Interviewer: The target is a HicB family antitoxin from a type II toxin-antitoxin system, with this sequence: MKLTVDIHKGEKFFIARVPELGVTTQGKTRQEAKKNLKEAVQLHLESMVEYMIEKGNVKFSNNRVISLSK

The starting binder is a nanobody, numbered sequentially along its chain: QVQLVESVGGLVQPGDSLRLSCAASGPDLIILLTAWFRQVPGKEREFVSHIFGSGKAGYADSVEGRFTISRDSAKRTVYLQMNTLAPEDTAAYYCAALAVLFDDGTVDEPYLSWGQGTLVTVSS

The two are predicted to dock like this:
């Protein structure tokens, strides 16, 4: 599954978002907004993976690897 | 694709220490976590430790207190400090990274990449 990256210019700033994750950032330039989005996506995905490990939905003990698709 | 290069392992005595490294190279992408696994021939690959980009780490019960995982984001390198080594720690050690390709139009599904493995032998 691929998530959507949407970057557009608002009134003062470029707005960058991944709607499926509910993540929105901004920047003075398109590149700055994208950089901020990358950092926010990383934090969000790390939190999801950490939660999955805590719940036991991800197991490392038997050489199996999860996909972050639903 | 991210490429992982592990340090050379070694032959050590019981009680010795050894530090492994795992250096990531490749395109600009997100690495969510890096992990170490080990495998004794004829057995399944066993989880050893992991570390997130945030620095949060976890350990298998068998190594907790003796091994320490750490990262140097500037070098894109993860280390495994192995102290108080015992013959039971003899194995091929593999690093693995869970990575996400971040492209202008999409964020791709995470994938796992593996290093080539490095042998650690603790003499009896």
């Amino acid at each position: 599954m691929k998530l959507t990256v949407d970057i557009h210019k608002g009134e003062k700033f470029f707005i960058a978002r991944v709607p499926e994750l509910g993540v929105t950032t901004q920047g003075k330039t398109r590149q700055e907004a994208k950089k901020n989005l990358k950092e926010a996506v990383q934090l969000h995905l790390e939190s999801m993976v950490e939660y999955m490990i805590e719940k036991g939905n991800v197991k490392f003990s038997n050489n199996r690897v999860i996909s972050l698709s639903k | 694709q991210v490429q992982l290069v592990e340090s050379v392992g070694g032959l050590v005595q019981p009680g010795d220490s050894l530090r492994l490294s795992c250096a990531a190279s490749g395109p600009d992408l997100i690495i969510l976590l890096t992990a170490w696994f080990r495998q004794v021939p004829g057995k399944e690959r066993e989880f050893v430790s992991h570390i997130f980009g945030s620095g949060k780490a976890g350990y298998a019960d068998s190594v907790e207190g003796r091994f320490t995982i750490s990262r140097d984001s500037a070098k894109r390198t993860v280390y495994l400090q192995m102290n108080t080594l015992a013959p039971e720690d003899t194995a091929a050690y593999y690093c693995a990274a869970l990575a996400v390709l971040f492209d202008d139009g999409t964020v791709d599904e995470p994938y796992l990449s593996w290093g080539q493995g490095t042998l650690v032998t603790v003499s009896s």

Where do they meet?

Designer: The nanobody's CDR1 and CDR2 lie against the target's helical surface, from K38 to E50. CDR3 reaches target K34 and L37 and pairs with the backbone of the target's N-terminal segment. Binder L33 and framework residues F37 and F47 gather around target F60. The structures here are computed, not measured, so every effect on binding is a prediction. Each mutant is compared with the reference, the best design so far.

Interviewer: What does the swap T106E do in CDR3?

Designer: Expected affinity is about unchanged, so the starting design remains the reference. Threonine rests against target K2, and glutamate forms a salt bridge with it. The charges match, but an exposed pair may only repay the cost of shedding water.

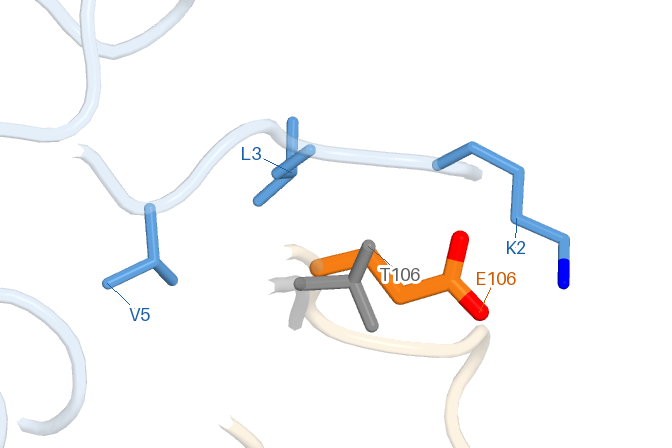
T106E near target K2, L3 and V5, with the old side chain gray, the new one orange and target residues blue. In every panel, a dashed line is a polar contact in that particular model; the text follows the consensus of the predictions, so the two can differ.

Interviewer: And L29F/G53L/S54T, across CDR1 and CDR2?

Designer: That mutant is predicted to destabilize the complex and is dropped. Binder L29 only grazes target K38, while G53 and S54 make backbone hydrogen bonds to target E46. The mutant has no reliable pose, so its contacts are unknown. Leucine replacing glycine could crowd the loop, but no single swap can be blamed.

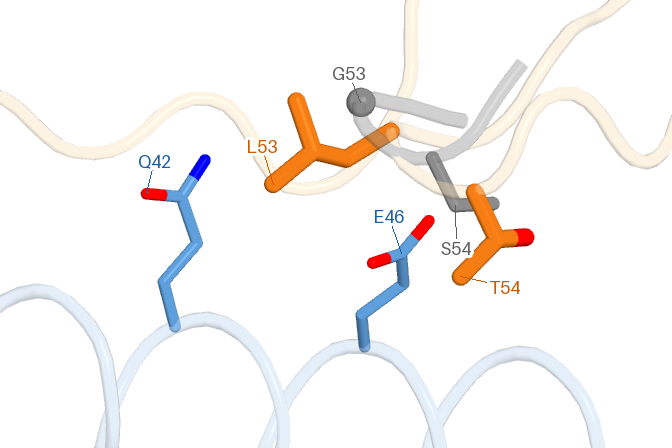
G53L and S54T beside target Q42 and E46.

Interviewer: What about S54G in CDR2 with G105S/T106E in CDR3?

Designer: The modelled interaction gets stronger, and this becomes the reference. Binder positions 54 and 105 keep their backbone hydrogen bonds to target E46 and V5, while E106 both packs against target K2 and pairs with its charge. Since T106E alone is neutral, the gain presumably involves the other swaps or the combination, perhaps through loop shape.

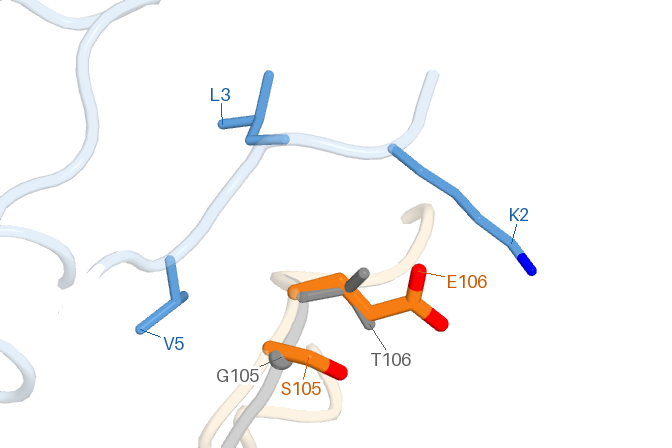
T106E and G105S alongside target K2, L3 and V5.

Interviewer: How does D28G fare in CDR1?

Designer: It leaves predicted affinity much the same and is not kept. Glycine gives up the aspartate's salt bridge to target K38. Binder L32 and F52 also leave target E46, while F52 gains target I53. The bridge appears dispensable, or the repacking offsets its loss.

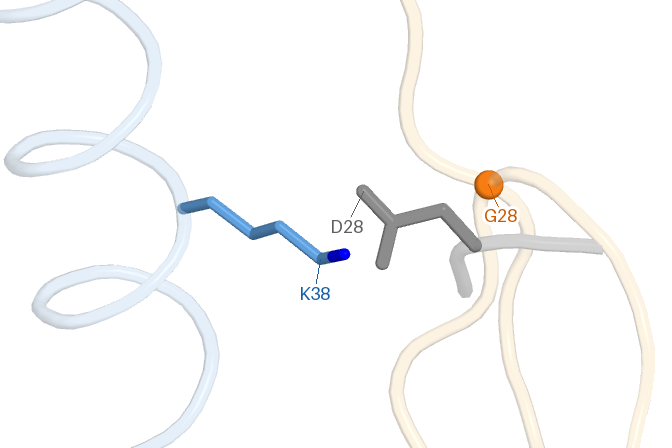
D28G near target K38.

Interviewer: Take K56D in CDR2 with D104E/E106R in CDR3.

Designer: Together they are expected to reduce affinity, so the reference stands. Binder K56 pairs with target E50 and E54, whereas aspartate puts a negative charge beside E50. Arginine at 106 loses the bridge to target K2. E104 keeps the aspartate's bridges to target R30 and K34, though not its packing on K34. The charge reversals are the likeliest cause, but neither is isolated.

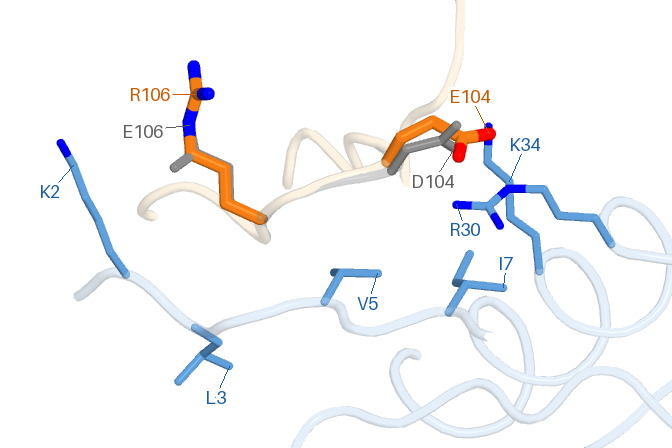
D104E and E106R with target K2, L3, V5, I7, R30 and K34.

Interviewer: What happens with S105Q in CDR3?

Designer: The modelled interaction holds steady, and serine stays. Both residues make the same backbone-to-backbone hydrogen bond with target V5. That bond needs no particular side chain, which may explain the tolerance.

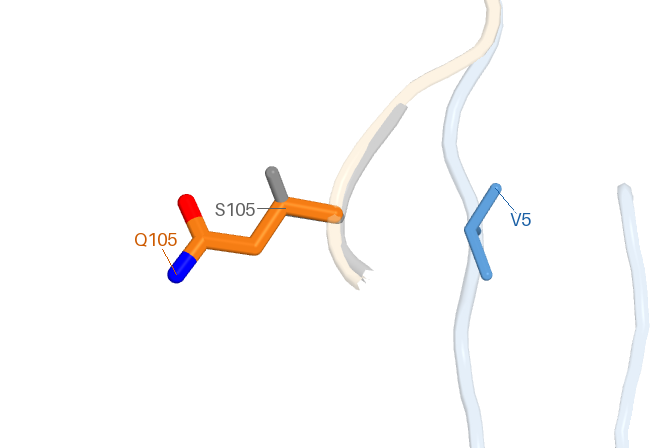
S105Q next to target V5.

Interviewer: And F102V, in the same loop?

Designer: Predicted stability hardly moves, and phenylalanine is retained. Its ring lies against target L37 and the hydrocarbon stems of K34 and K38. Valine keeps only K38, and binder D104 stops packing on target K34. The contacts do not explain why these losses cost so little.

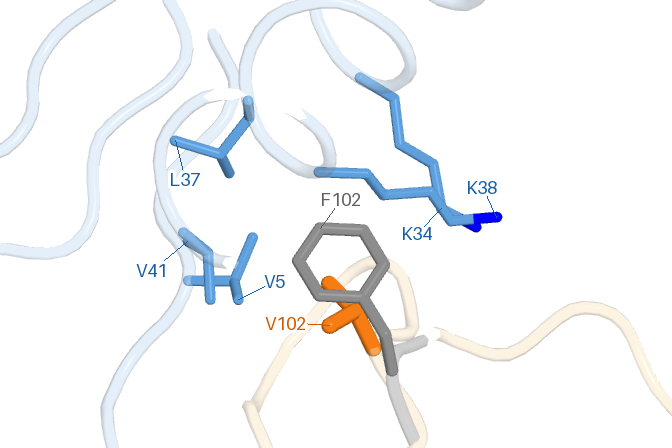
F102V among target V5, K34, L37, K38 and V41.

Interviewer: What does D28N do in CDR1?

Designer: No real change in affinity is expected, so it is set aside. Asparagine has the shape of aspartate without the charge, and it loses the bridge to target K38. Binder F52 also slips off target E46. Like glycine here, it suggests that the bridge contributes little.

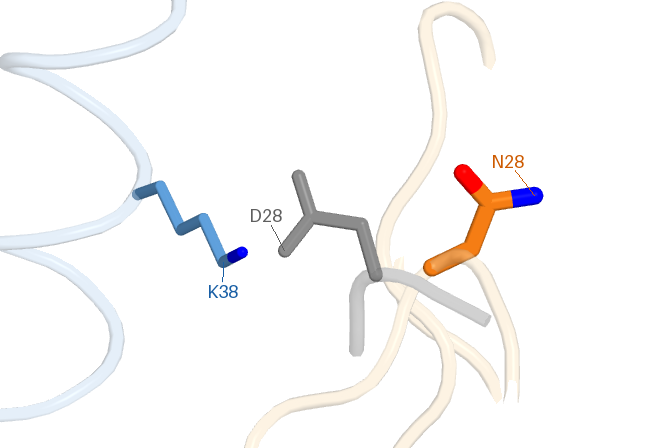
D28N near target K38.

Interviewer: How about F102A in CDR3?

Designer: Alanine is predicted to destabilize the complex severely and is discarded. Where phenylalanine covers target K34, L37 and K38, this mutant yields no dependable pose. Since valine is tolerated, I infer that the position needs some nonpolar bulk beyond a methyl group, though not necessarily a ring.

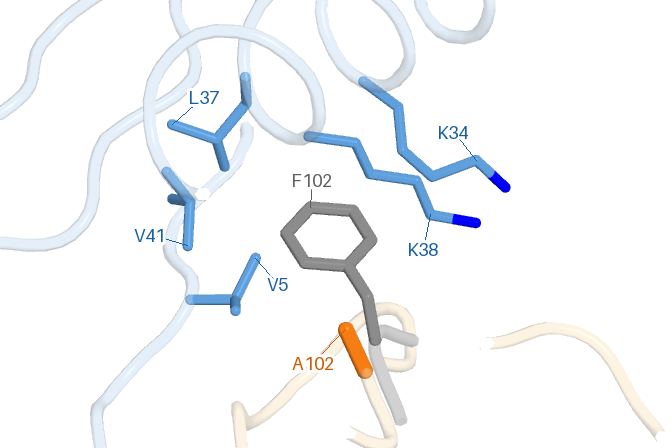
F102A with target V5, K34, L37, K38 and V41.

Interviewer: What comes of L29W/F52Y/F102Y, one swap in each CDR?

Designer: The modelled interaction gets weaker, leaving the reference in place. Binder W29, like leucine, only brushes target K38. Y52 trades target E46 for I53. Y102 keeps the ring's packing and adds hydrogen bonds to the backbone of target K34 and K38. However, binder I31 and G53 lose their backbone bonds to target Q42 and E46, so the larger side chains may be displacing CDR1 and CDR2.

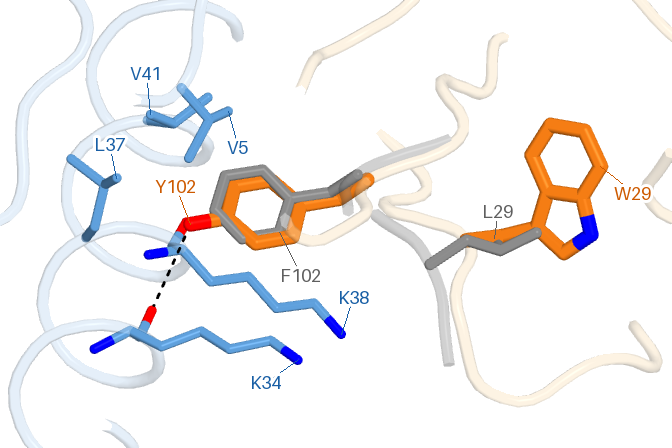
F102Y and L29W, shown with target V5, K34, L37, K38 and V41.

Interviewer: And K56E in CDR2 with F102Q/D103N in CDR3?

Designer: Affinity is expected to fall, and none is kept. Glutamate at 56 replaces the bridges to target E50 and E54 with a like charge near E50. Q102 still packs on target L37 and K38 and hydrogen-bonds to the K34 backbone. Binder position 103 stays peripheral. Repulsion at 56 would fit both this mutant and the one containing K56D, although a polar residue at 102 may also cost something.

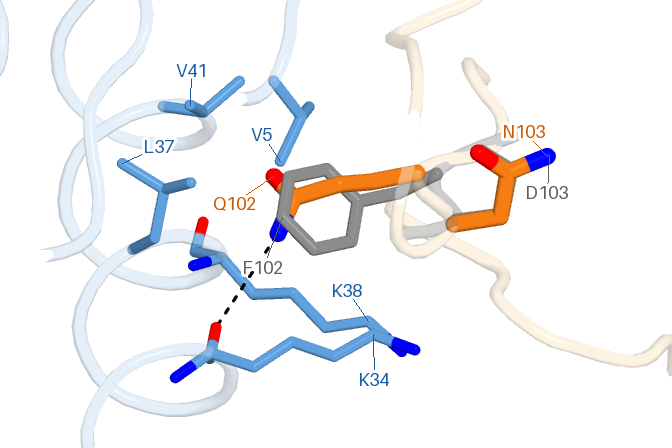
F102Q and D103N near target V5, K34, L37, K38 and V41.

Interviewer: What about D28W/L33W in CDR1 with F52H in CDR2?

Designer: This combination is predicted to destabilize the complex and is not adopted. Binder W28 exchanges a salt bridge for packing along target Q31, K34, K35 and K38. W33 reaches target V65 as well as F60, while H52 leaves target E46 and V49 and gains I53. Meanwhile binder F37 loses F60, and the backbone bonds from binder I31 and G53 disappear. The added bulk seems to disturb the existing fit.

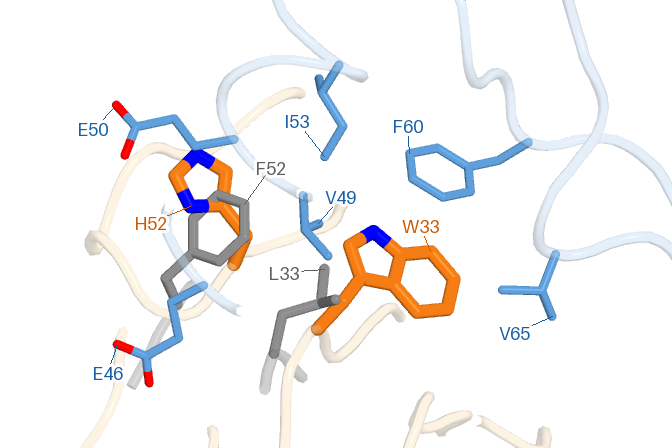
F52H and L33W with target E46, V49, E50, I53, F60 and V65.

Interviewer: How does I31Y/G53N/D104N fare, spread over the three CDRs?

Designer: It is expected to reduce affinity, so the reference is unchanged. Binder Y31 preserves the backbone bond to target Q42, but N53 loses glycine's bond to target E46. Neutral N104 offers a hydrogen bond to target K34 in place of salt bridges to R30 and K34. Either loss could matter.

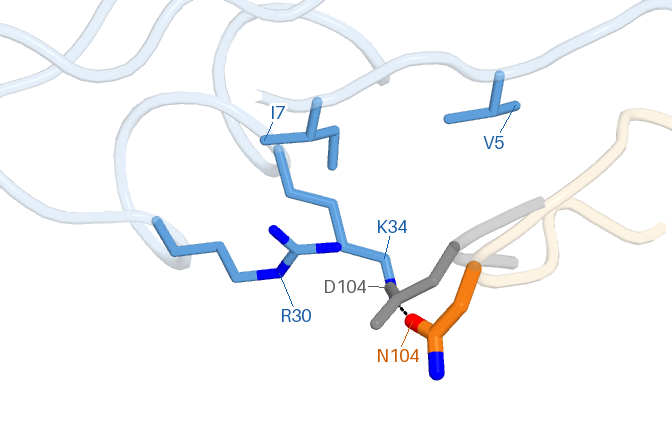
D104N with target V5, I7, R30 and K34.

Interviewer: What does D108S do in CDR3?

Designer: It is predicted to stabilize the complex and becomes the reference. Aspartate forms a salt bridge with target K2, while serine makes no lasting contact. Binder D28 also loses its bridge to target K38, but F102 gains packing on target V5. With binder E106 already pairing with K2, the aspartate may be redundant, and removing it could let this acidic loop settle better.

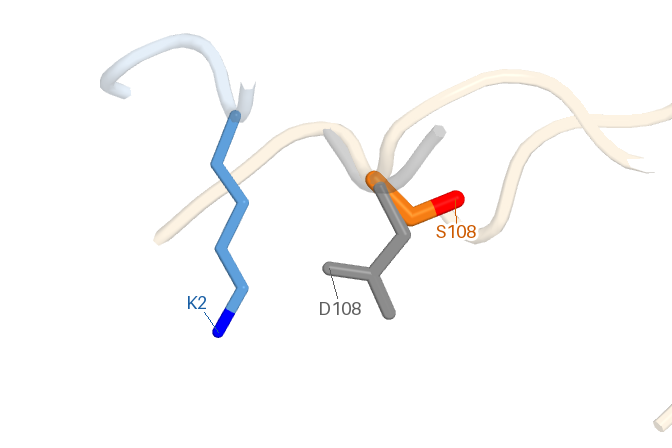
D108S near target K2.

Interviewer: And D28G/G55D/D103T, again one swap per CDR?

Designer: These are expected to enhance affinity, and all three enter the reference. Binder positions 28 and 103 only skim the target before and after, and 55 has no stable contact. The changes lie elsewhere: binder L32, A35 and F52 gain packing on target V49, F60 and I53, respectively. In exchange, L32 leaves target E46, F52 leaves V49, and binder I31 loses its bond to target Q42. A shift toward nonpolar packing may explain the gain, but no swap can take sole credit.

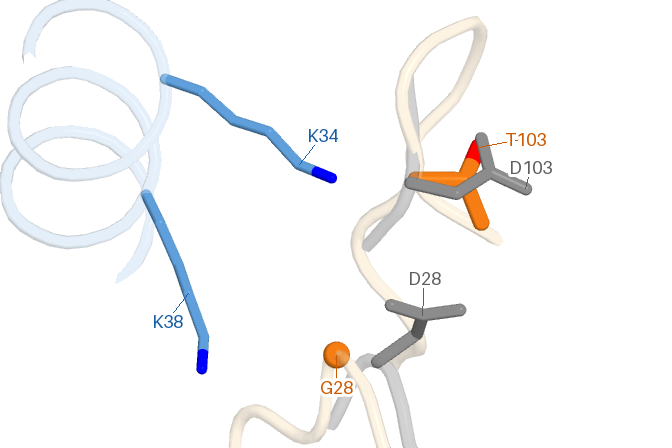
D103T and D28G near target K34 and K38.

Interviewer: What about Y111Q in CDR3?

Designer: The modelled interaction is about as strong as before, and tyrosine stays. Neither side chain keeps contact with the target, which fits that result. Elsewhere, binder F37 gains target V65 while binder A35 loses target F60.

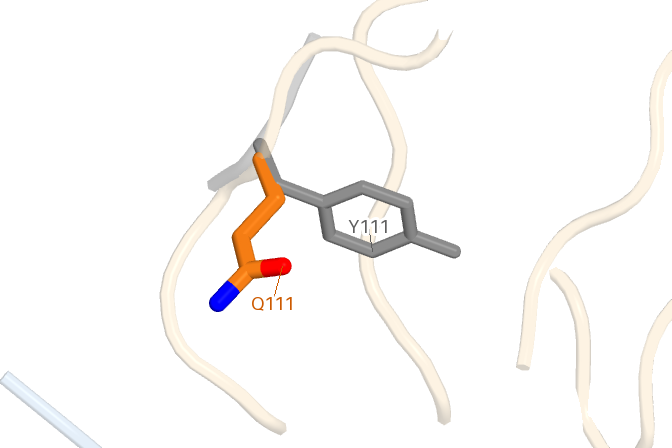
Y111Q, with no target residue close enough to be drawn.

Interviewer: Which design is best overall?

Designer: The one carrying D28G/S54G/G55D/D103T/G105S/T106E/D108S. Its predicted affinity is far above that of the start, with moderate confidence in the modelled interface. Its sequence is: QVQLVESVGGLVQPGDSLRLSCAASGPGLIILLTAWFRQVPGKEREFVSHIFGGDKAGYADSVEGRFTISRDSAKRTVYLQMNTLAPEDTAAYYCAALAVLFTDSEVSEPYLSWGQGTLVTVSS

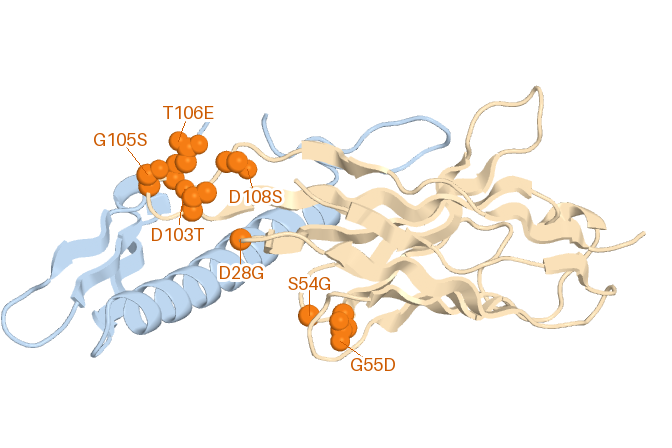
The whole final complex, with the target pale blue, the binder pale orange and side chains that differ from the start as orange spheres.

Interviewer: What does this target want from a binder?

Designer: The predictions favor nonpolar cover for target L45, V49, I53 and F60, supplied by binder L32, L33, A35, F37, F47, F52 and V100. They also favor a hydrophobic side chain larger than alanine at binder 102, against the target's K34 to K38 stretch. Binder 105 and 107 pair with target V5 and L3 through their backbones, and 105 tolerates different side chains.

The favored charges are positive at binder 56, facing target E50 and E54, and negative at 104, facing target R30 and K34. Binder E106 suits target K2 but brings no clear gain alone. Salt bridges are not automatically useful, since the one from binder 28 appears expendable and serine is preferred to aspartate at 108.

On the weaker evidence of combined swaps, the predictions favor keeping glycine at binder 53 and avoiding acids at 56 or several enlarged side chains at once. The clearest single swap to avoid is F102A.